# Reading a Helical Epitope: An Antibody Fv Against a Copper-Binding Four-Helix Bundle

Glu103, near the C-terminal end of the target, is the focus of this site. In the starting design four binder residues touch it: H:Lys100 by a salt bridge, L:Tyr53 by packing and a hydrogen bond, L:Ser60 by hydrogen bonds alone, and L:Leu59 by a light brush. The target is the four-helix bundle copper-binding protein from Priestia, and the binder is an antibody Fv. Around Glu103, L:Trp56 covers target Met1, Glu5 and Ala9, L:Arg58 pairs with Glu5, and H:Phe106 lies against Lys95.

Every structure and outcome here was computed; no experiment has yet tested any of them. H: and L: mark the binder's heavy and light chains, each numbered sequentially from its first residue.

Target sequence: MTKQECLKALRQCLAACNTCYTECLKEKDINHMRECIKTDRQCAMIVSLTMKTIELEGSFVKETCELCAMVCDQCAKECEKHDPPHCKECAQACKVCAAACRELVA

Starting binder, the first incumbent: VH: EVQLLESGGGLEQPGGSLRLSCVVSGFTVSSRAMNWVRQAPGKGLEWVAIIKAGSDNTYHADSVKGRFTISRDDSKNTLFLQMNNLRAEDTAVYYCTTTKDSSSDFGMAFWGQGTLVTVSS VL: DIVMTQSPLSLPVSPGEPASISCRSTQSVKKYGTILVDWYLQKPGQSPQLLIYLNWLRLSGVPDRFSGSGSGTYFTLKISRVEAEDFGVYYCVQSLQLPRTFGQGTKLEIK

A model of the two together, with the target as the first chain:
């Protein structure tokens, strides 16, 4: 796993989380989407931090990638519960992102 | 350290039975999807069966459905393949496989050394 | 069942040269933007080993000279410079659905 390969997965995950967040706010039954919305937001924040840490070649890259992988796993589990395509796409992007982060720092 | 150790292979007659075991260390056998994959002598790889993580959901290839049963025993941390009504075409090396971690359901990252099953008269 | 067809079945190559192995599926193996194709190497006398999963994700410890790519129903494993330890039989696998299905193998051998 190279830095650039991992950053590509992180960028795709960030976009998927932001799209899922935005589309979940458009759902008729927003109460059903509350946990998904919250998790998308949290995941986007940690993914963004992780991208910056990798780009800076910071001393906490391993710890940040491990946290990102855990947060992406949580987001994937929550998004999988929901039928809309943006939820399924987000779940899949989060699974790929978690795998990439773990391979980078393994 | 993840380790998978197959045993139980040997020579059998057509119509006979064998039970393969795969002793797992480094993780709990129920925490990851577990597979059996076989390779006939001089041939390619064929997926045989899977038992999914955290459930009793199993799936078998059509070539073995009704004759082979994948299972696990969490107390012994062991995966099994019960093979009944053996046929000559079941002759192969049988591999136990699993994913790289419990968070991933992608790829068969760990493989055992294999156990040889020979079915001949 | 999804059939995976590899080409070539035998690939003679000298160490230091590039190699390219292709795999074609009878239908899309894409799930929500992710291509579910894995690549394995089986060296003589050894168990198969995973090299690449999810089309492009290189397993830790696999050298950067290995790369995977592809789209639709056509996938490629590339080795930028073949080394002595790279010889053996390569398999592609789809992991979109059960039964999981392997390609028939490509033997990478010394020219």
């Amino acid at each position: 796993m190279t830095k650039q390969e991992c950053l590509k997965a992180l960028r795709q995950c960030l976009a998927a989380c932001n799209t899922c967040y935005t589309e979940c706010l458009k759902e008729k039954d927003i109460n059903h989407m509350r946990e998904c919305i919250k998790t998308d937001r949290q995941c986007a924040m940690i993914v963004s931090l992780t991208m910056k840490t990798i780009e800076l070649e910071g001393s906490f890259v391993k710890e940040t990638c491990e946290l990102c992988a855990m947060v992406c796993d949580q987001c994937a589990k929550e998004c999988e519960k929901h039928d809309p395509p943006h939820c399924k796409e987000c779940a899949q992007a989060c699974k790929v992102c978690a795998a990439a982060c773990r391979e980078l720092v393994a | 350290e993840v380790q998978l150790l197959e045993s139980g292979g040997g020579l059998e007659q057509p119509g006979g039975s064998l039970r393969l075991s795969c002793v797992v260390s480094g993780f709990t056998v129920s925490s990851r999807a577990m597979n059996w994959v076989r390779q006939a002598p001089g041939k390619g790889l064929e997926w045989v069966a899977i038992i999914k993580a955290g459930s009793d959901n199993t799936y078998h290839a059509d070539s073995v459905k009704g004759r082979f049963t994948i299972s696990r025993d969490d107390s012994k941390n062991t995966l099994f393949l019960q093979m009944n009504n053996l046929r000559a075409e079941d002759t192969a090396v049988y591999y136990c496989t699993t994913t790289k971690d419990s968070s991933s359901d992608f790829g068969m990252a760990f493989w055992g050394q294999g156990t040889l099953v020979t079915v001949s008269s | 069942d999804i059939v995976m067809t590899q080409s070539p079945l035998s690939l003679p190559v000298s160490p230091g040269e590039p190699a390219s192995i292709s795999c074609r599926s009878t239908q899309s193996v894409k799930k929500y933007g992710t291509i579910l194709v894995d690549w394995y190497l089986q060296k003589p006398g050894q168990s198969p080993q995973l090299l690449i999963y999810l089309n492009w994700l290189r397993l830790s410890g696999v050298p950067d000279r290995f790369s995977g790519s592809g789209s639709g129903t056509y996938f490629t494993l590339k080795i930028s410079r073949v080394e002595a330890e790279d010889f053996g039989v390569y398999y592609c696998v789809q992991s979109l659905q059960l039964p999981r299905t392997f390609g028939q193998g490509t033997k990478l051998e010394i020219k």

## The Light-Chain Face: CDR-L1, CDR-L2 and Position 53

With L:Leu59→Trp and L:Ser60→Phe, both in CDR-L2, trial 1's complex was predicted to be far more loosely bound, and the incumbent stayed. L:Ser60 had hydrogen-bonded to target Glu103 through both its backbone and its side chain, while L:Leu59 only grazed that residue. The model found no reliable placement for the variant. Phenylalanine's side chain cannot hydrogen-bond as serine's does, which may have contributed.

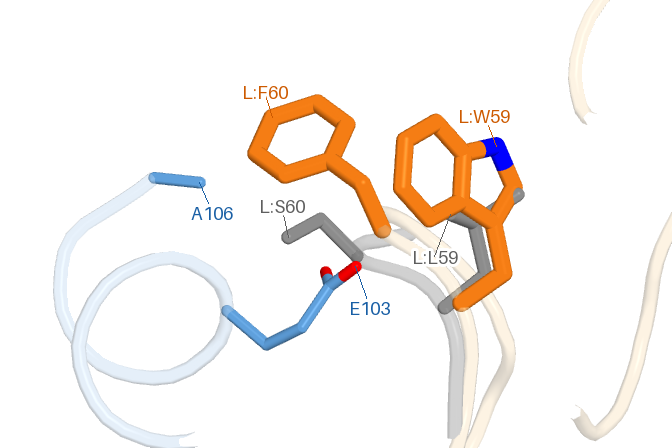
L:Ser60→Phe and L:Leu59→Trp (old side chains gray, new ones orange) laid onto the earlier pose, with target Glu103 and Ala106 in blue. Dashes in these pictures mark polar contacts in a single prediction; some don't hold up in repeat predictions, and the text doesn't count them.

In trial 2, binding was evaluated for L:Thr34→Ile in CDR-L1, which was predicted to hurt it; the incumbent stayed. Threonine had packed against target Gln92 and Val96, and isoleucine did the same, so the contacts do not explain the loss. One possibility is that a bulkier, wholly nonpolar side chain suits polar Gln92 less well.

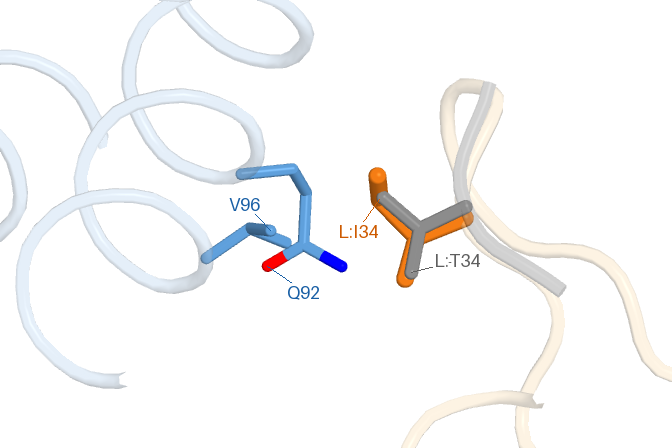
L:Thr34→Ile beside target Gln92 and Val96.

Bearing the L:Tyr53→His, L:Trp56→Val, L:Arg58→Tyr and L:Leu59→Arg substitutions, the binder of trial 3 was predicted to bind the target far less strongly, and it was set aside. Position 53 is a framework residue beside CDR-L2, where the other three lie. The incumbent's L:Tyr53 packed on target Ala99 and Glu103 and hydrogen-bonded to Glu103, L:Trp56 covered Met1, Glu5 and Ala9, and L:Arg58 paired with Glu5. No dependable pose emerged to show what replaced them. Uncharged tyrosine could not have kept the salt bridge at position 58, but the four effects cannot be separated.

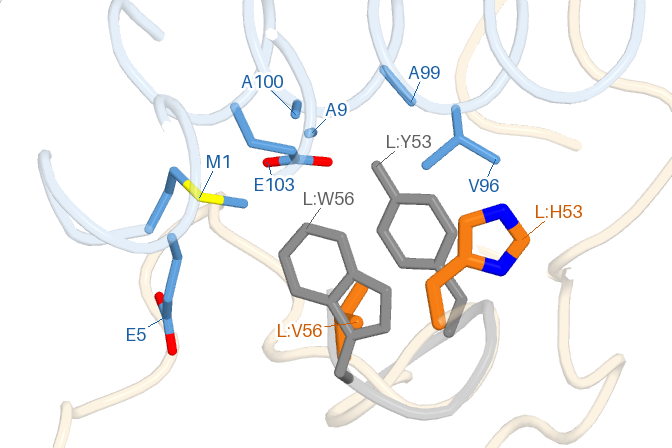
L:Trp56→Val and L:Tyr53→His laid onto the earlier pose, near target Met1, Glu5, Ala9, Val96, Ala99, Ala100 and Glu103.

## CDR-H3 Meets CDR-L2

Trial 4 took the binder carrying H:Phe106→Tyr in CDR-H3 and L:Leu57→Ile in CDR-L2, which was predicted to outperform the incumbent and so replaced it. H:Tyr106 still packed on target Lys95. L:Ile57 kept Met1 and Ala99 but exchanged Ala100 for Glu103. Tyrosine may help by adding a polar group while keeping the aromatic ring, though the trial does not show which mutation mattered.

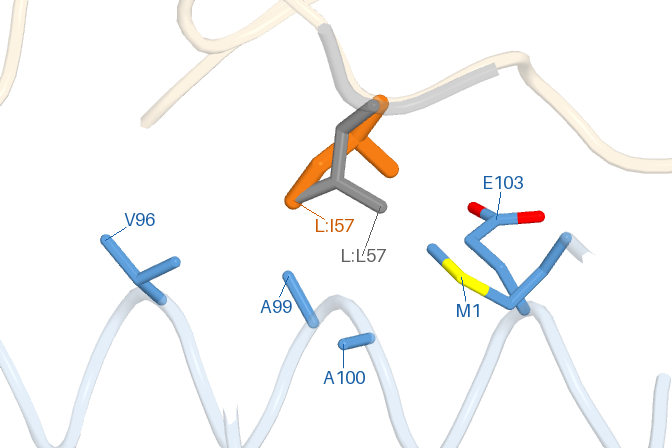
L:Leu57→Ile near target Met1, Val96, Ala99, Ala100 and Glu103.

Trial 5 assessed H:Asp101→Trp in CDR-H3 with L:Ser95→Gly in CDR-L3; the binder was predicted to underperform the incumbent by a wide margin, so nothing was carried forward. H:Asp101 had merely skimmed target Arg102, and L:Ser95 had no lasting contact. With so little to lose and no trustworthy pose for the variant, the contacts offer no explanation.

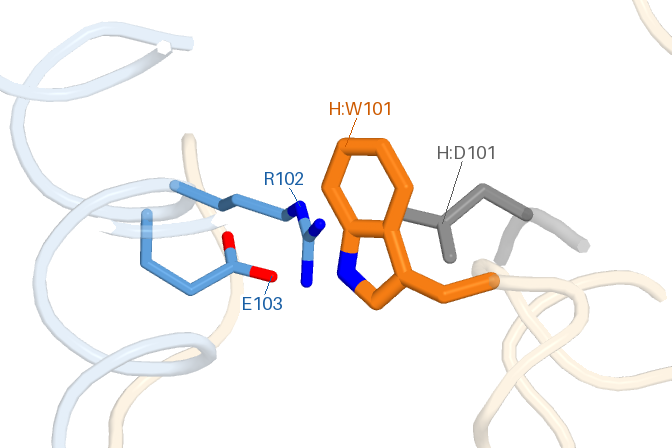
H:Asp101→Trp near target Arg102 and Glu103.

H:Asp101→Tyr, H:Tyr106→Ser, L:Leu36→Ala and L:Ile57→Trp, applied together in trial 6, were predicted to yield a much looser binder, and the incumbent held. H:Tyr106 had packed on target Lys95, and L:Ile57 on Met1, Ala99 and Glu103; H:Asp101 and L:Leu36 (CDR-L1) had only slight contact with Arg102 and Gln92. The variant's binding mode was left unresolved. Serine is too small to replace tyrosine's ring, a plausible part of the loss.

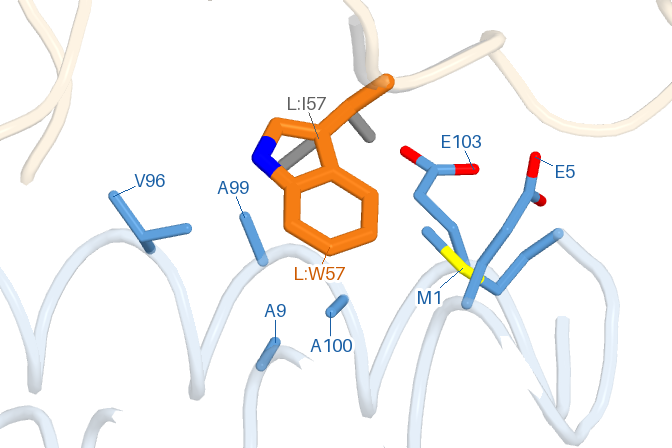
L:Ile57→Trp laid onto the earlier pose, near target Met1, Glu5, Ala9, Val96, Ala99, Ala100 and Glu103.

With L:Lys31→Glu, L:Trp56→Tyr, L:Ile57→Ala and L:Ser60→Lys, trial 7's complex was predicted to be far more loosely bound, and the incumbent stayed. L:Lys31, in CDR-L1, had sat near the like charge of target Lys95, so glutamate might have looked attractive there. The CDR-L2 residues, however, held established contacts: L:Trp56 with Met1, Glu5, Ala9 and Val96, L:Ile57 with Met1, Ala99 and Glu103, and L:Ser60 with Glu103 through its backbone. The prediction did not settle on a new arrangement. Alanine's smaller surface may be one cost among several.

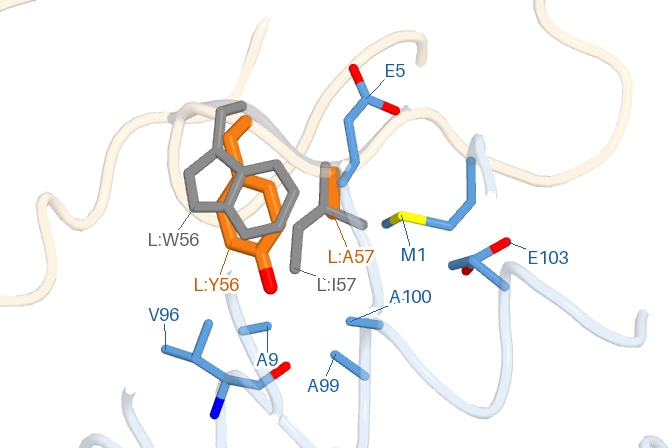
L:Trp56→Tyr and L:Ile57→Ala laid onto the earlier pose, near target Met1, Glu5, Ala9, Val96, Ala99, Ala100 and Glu103.

## CDR-H1, CDR-H3 and CDR-L1

In trial 8, binding was evaluated for H:Ser31→Asp (CDR-H1), H:Asp101→Tyr, L:Thr34→Ser and L:Leu59→Phe, which were together predicted to hurt it; the incumbent stayed. H:Tyr101 now packed on target Arg102, and L:Ser34 gained a hydrogen bond to Gln92 but lost Val96. Position 31 still touched nothing, and L:Phe59 only grazed Glu103. Elsewhere H:Ser103 packed on Asp73 and L:Ser60 added a side-chain hydrogen bond to Glu103, but H:Lys100 lost its packing and salt bridge there. Losing that charge pairing may have outweighed the gains.

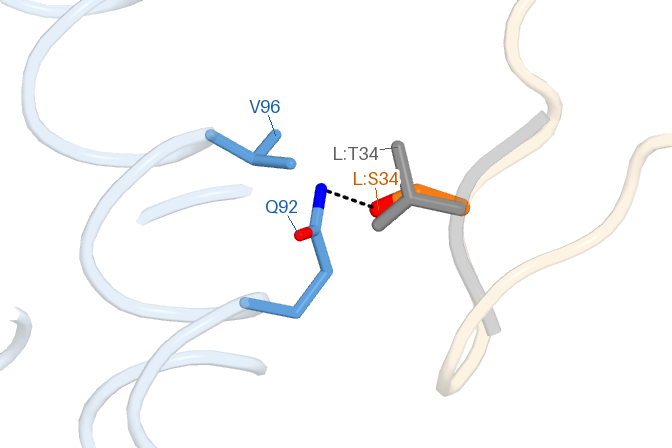
L:Thr34→Ser beside target Gln92 and Val96.

Bearing the H:Tyr106→Phe and L:Leu59→Phe substitutions, the binder of trial 9 was predicted to bind the target far less strongly, and the incumbent remained. H:Tyr106 had packed on target Lys95, and L:Leu59 had lightly touched Glu103. The variant could not be placed with confidence. Phenylalanine had occupied position 106 in the starting design, so the missing hydroxyl alone is an unsatisfying explanation; the contacts leave the result open.

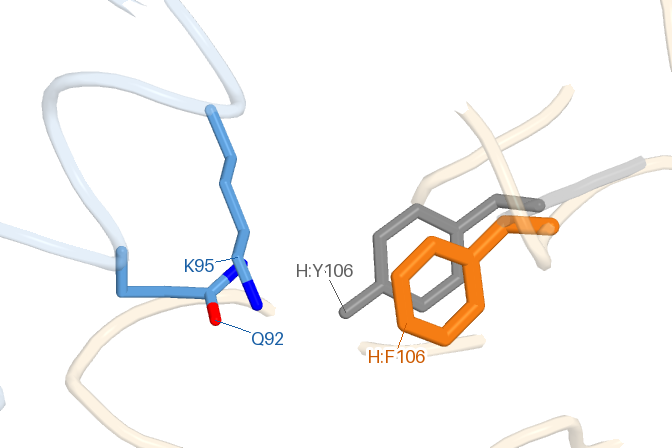
H:Tyr106→Phe laid onto the earlier pose, near target Gln92 and Lys95.

Trial 10 took the binder carrying H:Ser31→Asp alone, which was predicted to match the incumbent, so the incumbent was kept. Neither serine nor aspartate made a steady contact with the target. Distance from the interface probably explains the indifference, and suggests that this mutation was not what hurt trial 8.

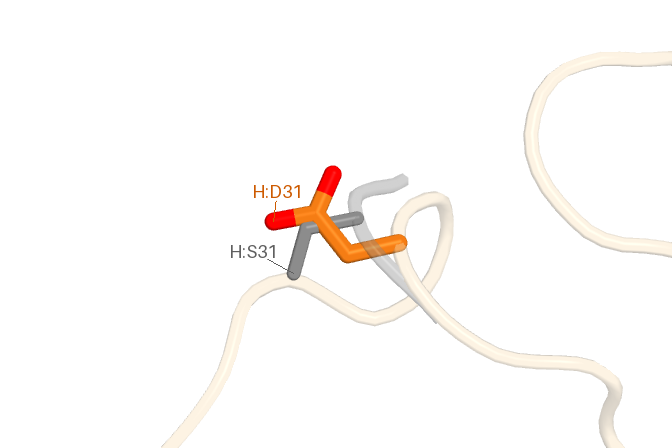
H:Ser31→Asp, with no target residue close enough to be drawn.

Trial 11 assessed H:Tyr106→Met, L:Lys31→Arg, L:Tyr32→Ser and L:Leu36→Asn; the binder was predicted to underperform the incumbent badly and was dropped. L:Ser32 still packed on target Lys88, Glu89 and Gln92, as tyrosine had. L:Arg31 and L:Asn36 each made only faint contact with Gln92. H:Met106 reduced firm packing on Lys95 to a glancing touch there and on Ala99. Losing the aromatic ring at 106 may have contributed.

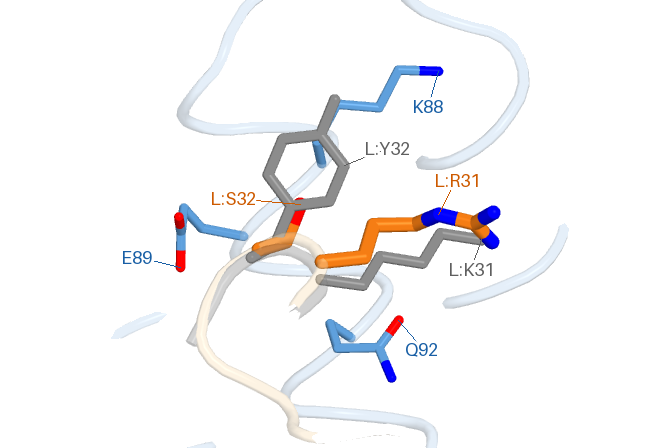
L:Tyr32→Ser and L:Lys31→Arg near target Lys88, Glu89 and Gln92.

## The CDR-H3 Tip, CDR-H2 and Light-Chain Partners

H:Lys100→Arg, H:Asp101→Trp, L:Ser95→Gly and L:Arg100→Tyr, applied together in trial 12, were predicted to yield a tighter binder, which became the incumbent. H:Arg100 kept the salt bridge with target Glu103, and H:Trp101 packed on Arg102 and Glu103. H:Ser103 gained packing on Asp73 and a hydrogen bond to Arg102. In exchange, H:Asp105 came near like-charged Glu80, and L:Thr34 lost its packing on Gln92. The two CDR-L3 mutations touched nothing steadily. Tryptophan's large surface may help, yet H:Trp101 and L:Gly95 had failed together in trial 5, so their value seems to depend on context.

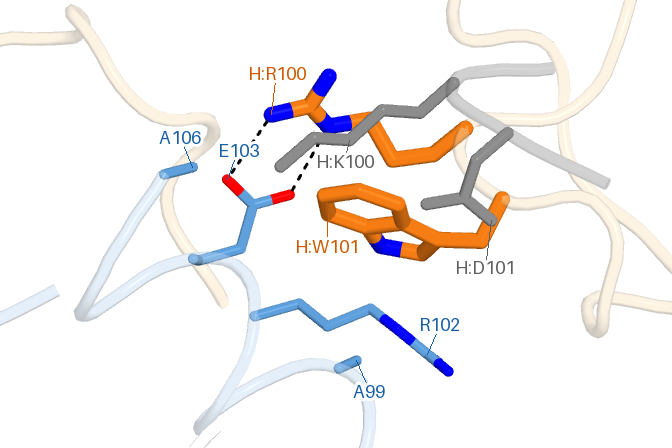
H:Lys100→Arg and H:Asp101→Trp near target Ala99, Arg102, Glu103 and Ala106.

With H:Asp105→Gly, L:Tyr32→Ile, L:Tyr53→Phe and L:Ile57→Tyr, trial 13's complex was predicted to be far more loosely bound, and the incumbent stayed. H:Asp105 had formed a salt bridge with target Lys95, despite nearby Glu80. L:Tyr32 had packed on Lys88, Glu89 and Gln92, L:Tyr53 had packed on Ala99 and Glu103 and hydrogen-bonded to Glu103, and L:Ile57 had covered Met1 and Glu103. The variant's pose was too uncertain to read. Glycine cannot supply aspartate's charge, a likely but unisolated cost.

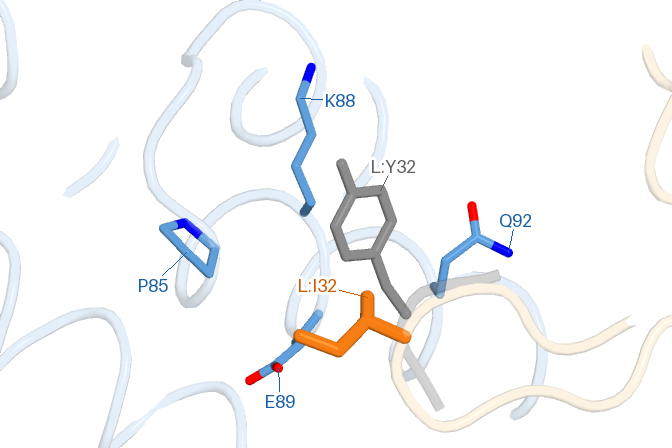
L:Tyr32→Ile laid onto the earlier pose, near target Pro85, Lys88, Glu89 and Gln92.

In trial 14, binding was evaluated for H:Gly54→Asn in CDR-H2, which was predicted to help it, and the variant became the incumbent. Neither residue made a steady contact with the target, so the contacts do not explain the gain.

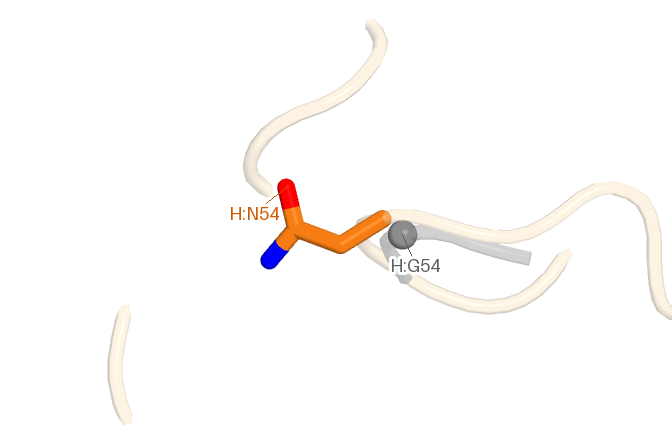
H:Gly54→Asn, with no target residue close enough to be drawn.

Bearing the H:Arg100→Leu, H:Trp101→Asp, H:Asp105→Glu and L:Tyr53→Lys substitutions, the binder of trial 15 was predicted to bind the target far less strongly, and the incumbent stood. At stake were H:Arg100's salt bridge with target Glu103, H:Trp101's packing on Arg102 and Glu103, H:Asp105's packing and salt bridge with Lys95, and L:Tyr53's contacts with Ala99 and Glu103. No credible pose showed their fate. Leucine cannot form a salt bridge, which may account for part of the loss.

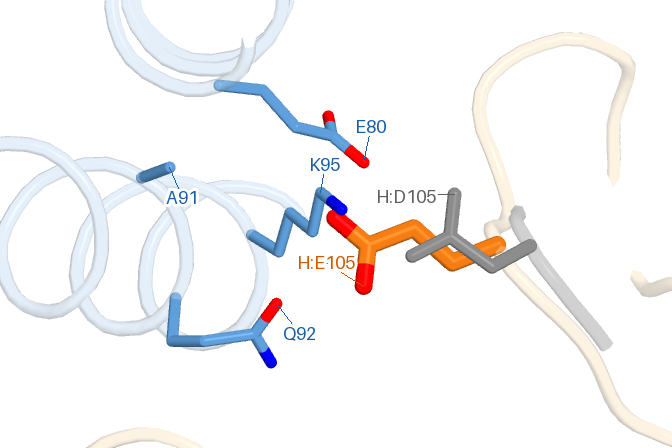
H:Asp105→Glu laid onto the earlier pose, near target Glu80, Ala91, Gln92 and Lys95.

The overall best was therefore the variant from trial 14, predicted to be far better than the start. It carries H:Gly54→Asn, H:Lys100→Arg, H:Asp101→Trp, H:Phe106→Tyr, L:Leu57→Ile, L:Ser95→Gly and L:Arg100→Tyr.

Final binder: VH: EVQLLESGGGLEQPGGSLRLSCVVSGFTVSSRAMNWVRQAPGKGLEWVAIIKANSDNTYHADSVKGRFTISRDDSKNTLFLQMNNLRAEDTAVYYCTTTRWSSSDYGMAFWGQGTLVTVSS VL: DIVMTQSPLSLPVSPGEPASISCRSTQSVKKYGTILVDWYLQKPGQSPQLLIYLNWIRLSGVPDRFSGSGSGTYFTLKISRVEAEDFGVYYCVQGLQLPYTFGQGTKLEIK

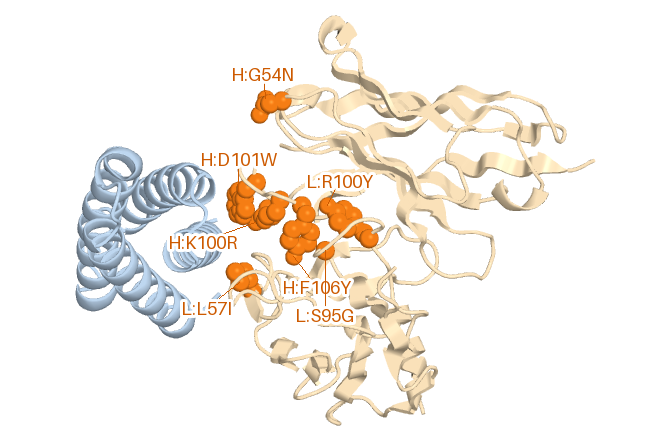
The whole final complex, with the target pale blue, the binder pale orange and the side chains that differ from the start shown as orange spheres.

## What This Target Wants From a Binder

The predictions favor a basic residue at H:100 to pair with target Glu103; lysine and arginine both served, while leucine appeared only in a failed combination. They favor tryptophan at H:101 in the company of H:Arg100 and the CDR-L3 changes, but not in every background. Near target Lys95, they favor aspartate at H:105 and an aromatic residue at H:106, although phenylalanine's record there is mixed.

On the light chain, the favored pattern keeps tyrosine at 32 and 53, tryptophan at 56, a mid-sized aliphatic residue at 57, arginine at 58 facing target Glu5, and serine at 60. Replacements at these positions, apart from leucine to isoleucine at 57, appeared only in losing groups, so each one's share of the blame is unknown. The evidence is cleaner at L:34, where isoleucine alone was predicted to hurt.

The patterns to avoid are stripping charge from the partners of Glu103, Glu5 and Lys95, and changing several contact residues at once. Positions away from the interface deserve testing too: H:31 tolerated aspartate, and asparagine at H:54 was predicted to help for reasons the contacts do not reveal.